A phenylalanine projecting from a helix lay at the heart of this site on a small secreted protein from Clavicipitaceae. All structures and binding effects described here were computed, and none was measured.

Target sequence: MKATQTILAGLVAASSAMAAPARAIQSGDVVRTKAAFQAQFSPAPVPKWTVEEVQRACAPDDGSCTWHLLIDTHVAGKTDVNFVVDGPGASRNNGGPQDFGDFTITSGYDPAGFTTFSAVDNKDGLIAFPAYSDAEVANGNVAAARDYDVYYLSS

Starting minibinder: ITEKEAKELTRQLLIDFAMAYMRLEAVAERAEDNDDDDDDEKIRKLVEYIKYRFLTFSLYAIKFLEKNAPTKITRKYKKKLQRIIDILF

That phenylalanine, target F37, met the first of the binder's three helices. This design was the initial baseline, and substitutions were carried forward only where stated.

The R11I, D40N, L88E candidate probably bound far less strongly than the baseline. Binder R11, D40 and L88 had hydrogen-bonded to target S154, Q26 and R32, respectively, with L88 also resting on T33 and A36. A charge at 88 may have suited that patch poorly, but no reliable pose emerged to show what happened.

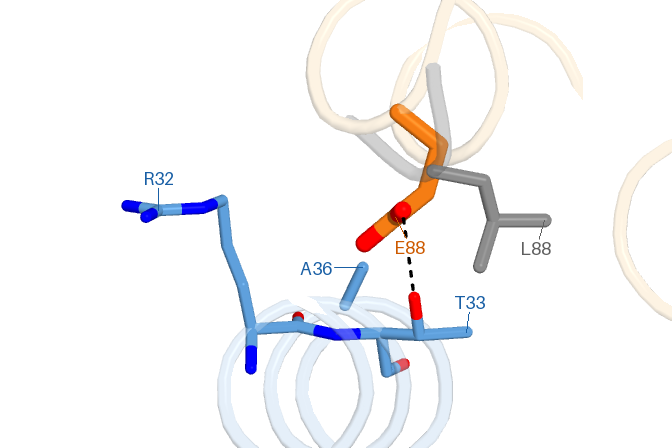
L88E beside target R32, T33 and A36, with the old side chain gray, the new one orange and target residues blue. Dashes in these pictures mark polar contacts in a single prediction; a bond that most other predictions lack is treated as absent in the text.

The predicted affinity conferred by F17T and R23K trailed the baseline's by a wide margin. Binder K23 kept the salt bridge to target D110 and the contact with F114, whereas T17 lost the ring's hold on target T33, A36 and F37, and the binder shifted. The missing ring seemed the likelier cause.

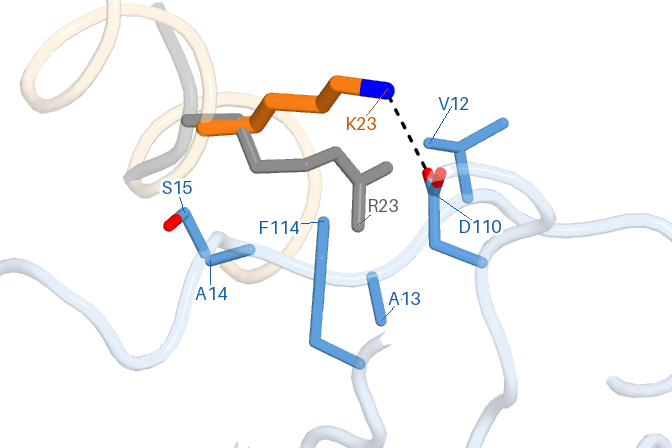
R23K near target D110 and F114, with the old binder laid onto the new pose.

With L14R, Y52F and I87V on the binder, predicted binding went down. Binder R14 gained hydrogen bonds to target Q40 and S154 but gave up F41, so polar contacts may have been a poor exchange for hydrophobic packing. Binder V87 kept target A35 and A36, and position 52 remained without a lasting contact.

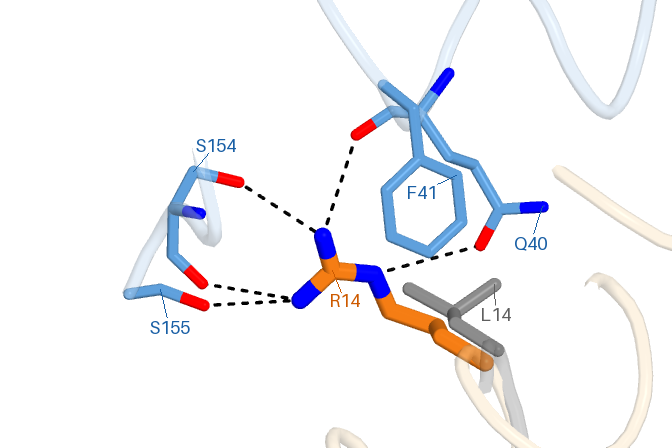
L14R with target Q40, F41, S154 and S155.

The I15V, A18L, L55W candidate probably bound much more weakly. Binder A18 had nestled among target F37, F41 and F129, I15 had touched target I127, and L55 had no stable partner. Leucine may have overfilled the aromatic cluster, though the candidate could not be placed with confidence.

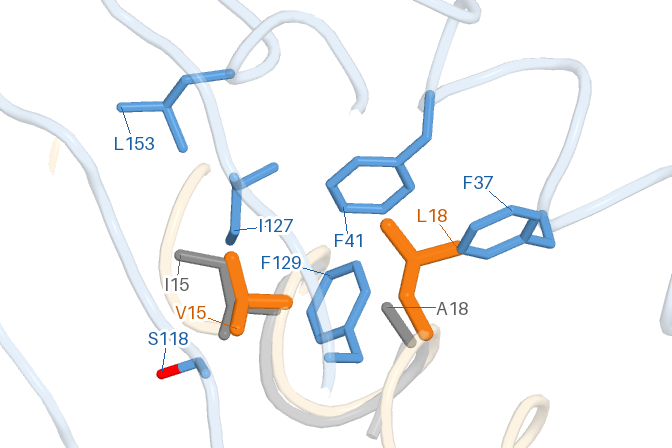
A18L and I15V laid onto the earlier pose, near target F37, F41, I127 and F129.

The modelled affinity conferred by L14F, M22A and I84V exceeded the baseline's, and all three were carried forward. Binder F14 retained target Q40 and F41, while V84 only grazed A36 and Q40. Binder A22 kept target F129 but released F37 and Y151. Further along, binder A26 and V27 reached target F114, and E29 formed a salt bridge with target R146. A smaller residue at 22 may have let the helix settle, though its effect was not isolated.

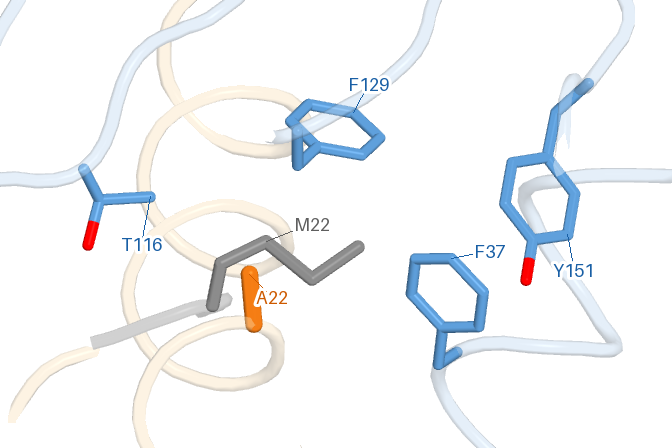
M22A with target F37, T116, F129 and Y151.

Putting A22F, V47W and E48L on the binder sent predicted binding sharply down. Binder F22 regained target F37 and Y151, W47 left target D29 and V30 for I25, and L48 merely brushed the stretch around target P21. Added contacts did not ensure improvement, perhaps because bulk at 22 or 47 disturbed the fit.

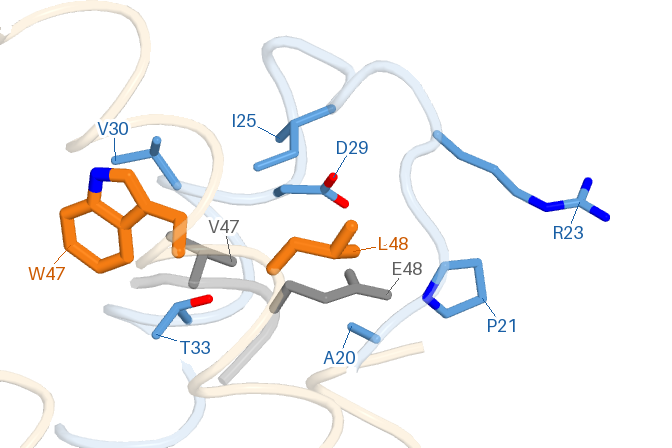
V47W and E48L near target P21, I25, D29 and V30.

The A18Q, F64M candidate probably bound far less tightly. Binder Q18 still lay against target F37, F41 and F129, while position 64 made no persistent contact before or after. Burying a larger, polar amide among those rings was the likely cost.

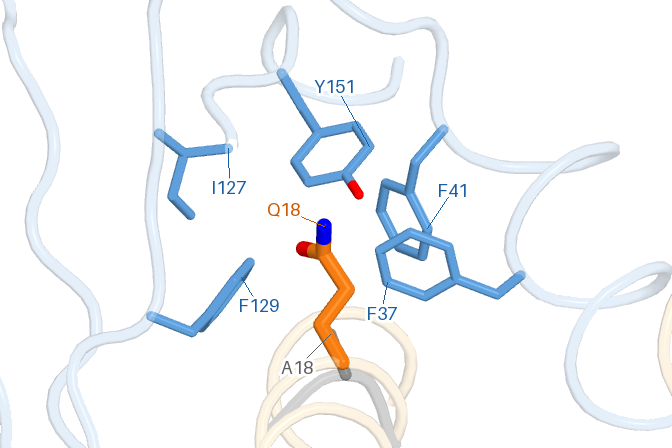
A18Q among target F37, F41 and F129.

The computed affinity with I15L, R23N and R44M roughly equalled that of the baseline, which was retained. Binder N23 replaced the salt bridge to target D110 with a hydrogen bond and lost F114. Binder L15 moved from target I127 to F41, and M44 found target I25. Gains elsewhere, including a salt bridge from binder E48 to target R23, may have offset the losses.

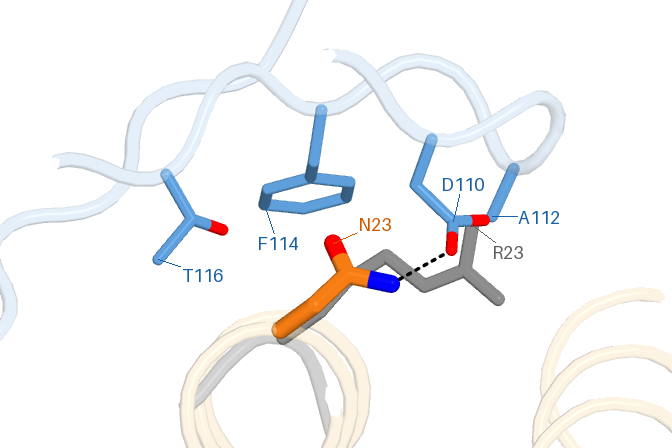
R23N with target D110, A112, F114 and T116.

I15F, A26T and F64L on the binder took predicted binding far below the baseline. Binder F15 added target F41 and L153 to I127, T26 stayed on target F114, and L64 picked up target I7. Binder R30 lost target F114, but the contacts did not readily explain so large a drop.

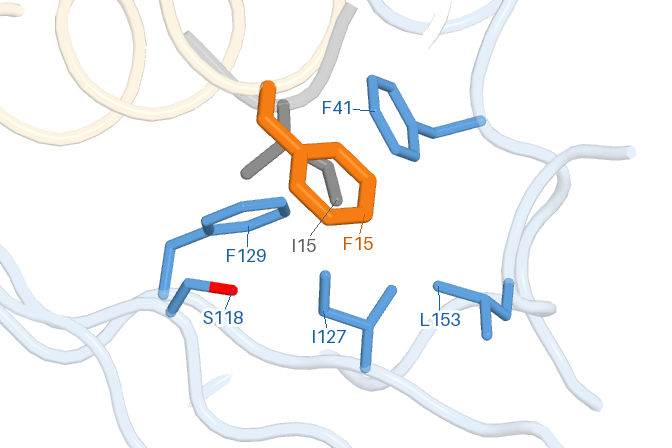
I15F with target F41, I127, F129 and L153.

The F14W, F17W candidate probably bound much less strongly. Binder W14 kept target Q40 and F41, while W17 held target A36 and F37 but lost T33. The larger indole rings may have fitted this helical surface less well than phenylalanine, at either position or both.

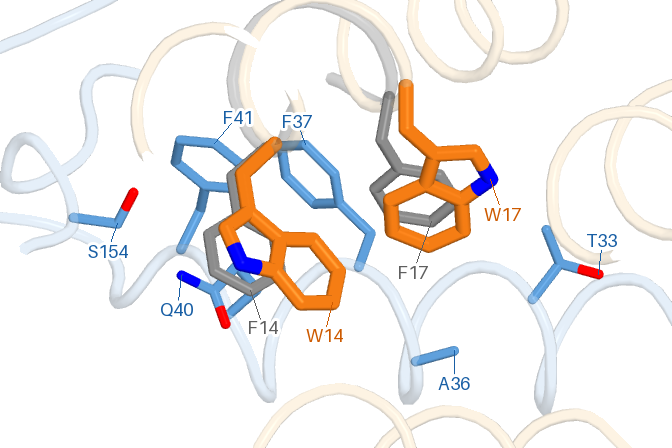
F17W and F14W along target T33, A36, F37, Q40 and F41.

The expected affinity conferred by A28I and Y49K surpassed the baseline's, and both substitutions were kept. Binder I28 reached target V30, where alanine had made no steady contact. Binder K49 formed a salt bridge with target D110, which tyrosine had only skimmed. Either the added hydrophobic reach or the charge pairing could have accounted for the gain.

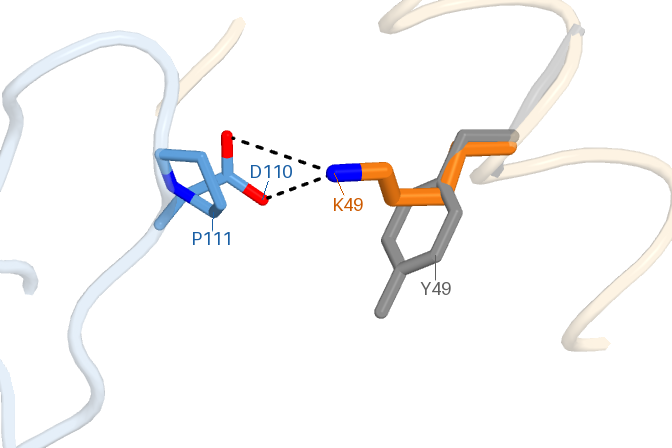
Y49K near target D110 and P111, with the old binder laid onto the new pose.

With K7D and L46F on the binder, modelled binding fell. Binder D7 lost the lysine's contact with target S155, while F46 kept target A112 and extended to D110. An acid near the target's C terminus, or a nonpolar ring against charged D110, may have been unfavorable.

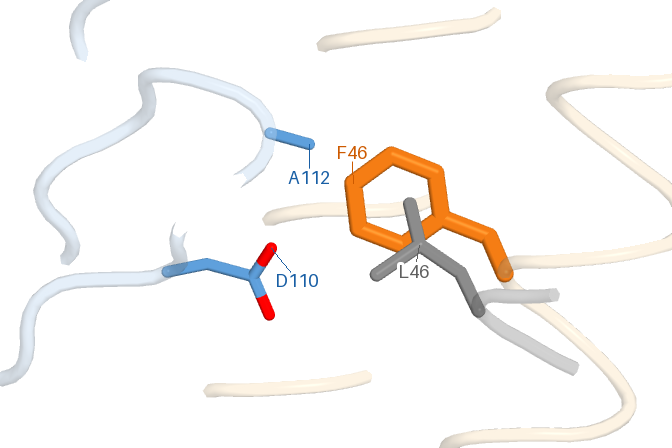
L46F beside target D110 and A112.

The A18L, R30T, L88A candidate probably bound far more weakly, and it yielded no dependable pose. Binder R30 had made a salt bridge with target E136 and a hydrogen bond to the A131 backbone, both presumably beyond threonine's reach. Alanine at 88 offered less surface to target T33 and A36, and crowding at binder position 18 was again a suspect.

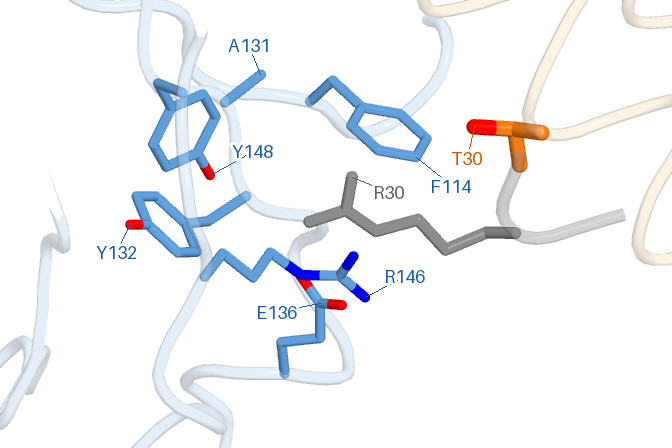
R30T laid onto the earlier pose, near target F114, A131, E136 and R146.

The predicted affinity with F14L and F17S fell far short of the baseline's. Binder L14 only brushed target Q40 and F41, and S17 lost target T33, A36 and F37. The pose moved, and binder R23 lost its salt bridge to target D110. Because leucine at 14 had packed normally in the starting design, suspicion fell mainly on position 17.

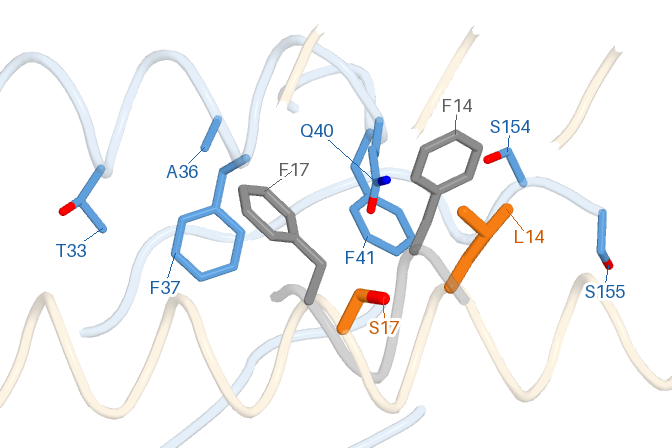
F14L and F17S with target T33, A36, F37, Q40 and F41.

D35P and L46Q on the binder brought predicted binding up, and both joined the baseline. Binder Q46 traded packing against target A112 for a hydrogen bond to D110, plausibly a better match for that acidic spot. The pose shifted, bringing binder I28 to target I25 and binder D40 to target A24. Position 35 had no steady contact in either form, though proline may have stiffened its loop.

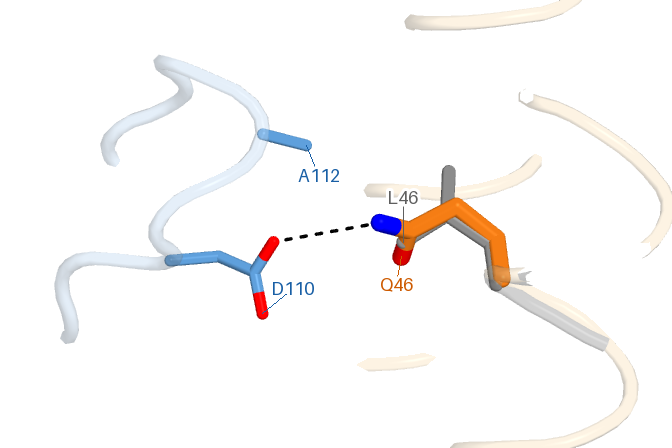
L46Q near target D110 and A112, with the old binder laid onto the new pose.

That candidate was the best overall, with a confidently modelled interface and predicted binding far stronger than at the start. It carried L14F, M22A, A28I, D35P, L46Q, Y49K and I84V.

Final sequence: ITEKEAKELTRQLFIDFAMAYARLEAVIERAEDNPDDDDDEKIRKQVEKIKYRFLTFSLYAIKFLEKNAPTKITRKYKKKLQRVIDILF

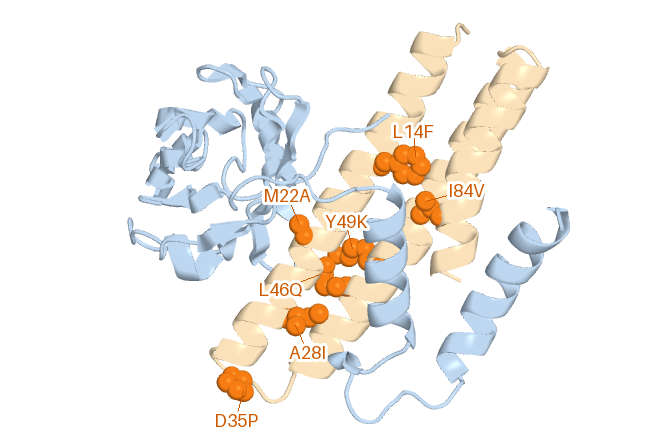
The final complex, with the target pale blue, the binder pale orange and side chains that differ from the start as orange spheres.

Overall, the predictions favored a first helix with closely sized hydrophobic side chains: phenylalanine at binder 14 and 17 against the target's T33 to F41 stretch, alanine at 18 among target F37, F41 and F129, and alanine at 22 beside F129. Around target D110 they favored positive or hydrogen-bonding partners, supplied by binder R23, Q46 and K49, although asparagine at 23 was tolerated in one combination. At the margins, the best design had aliphatic residues at binder 28, 47, 87 and 88, and paired binder E29 and R30 with target R146 and E136.

The predictions disfavored candidates with a larger residue at binder 18, a small polar residue or tryptophan at 17, or an aromatic ring at 15, 22, 46 or 47. Since substitutions always came in groups, these preferences remained inferences, best supported at positions 17 and 18, where every replacement accompanied a large predicted loss.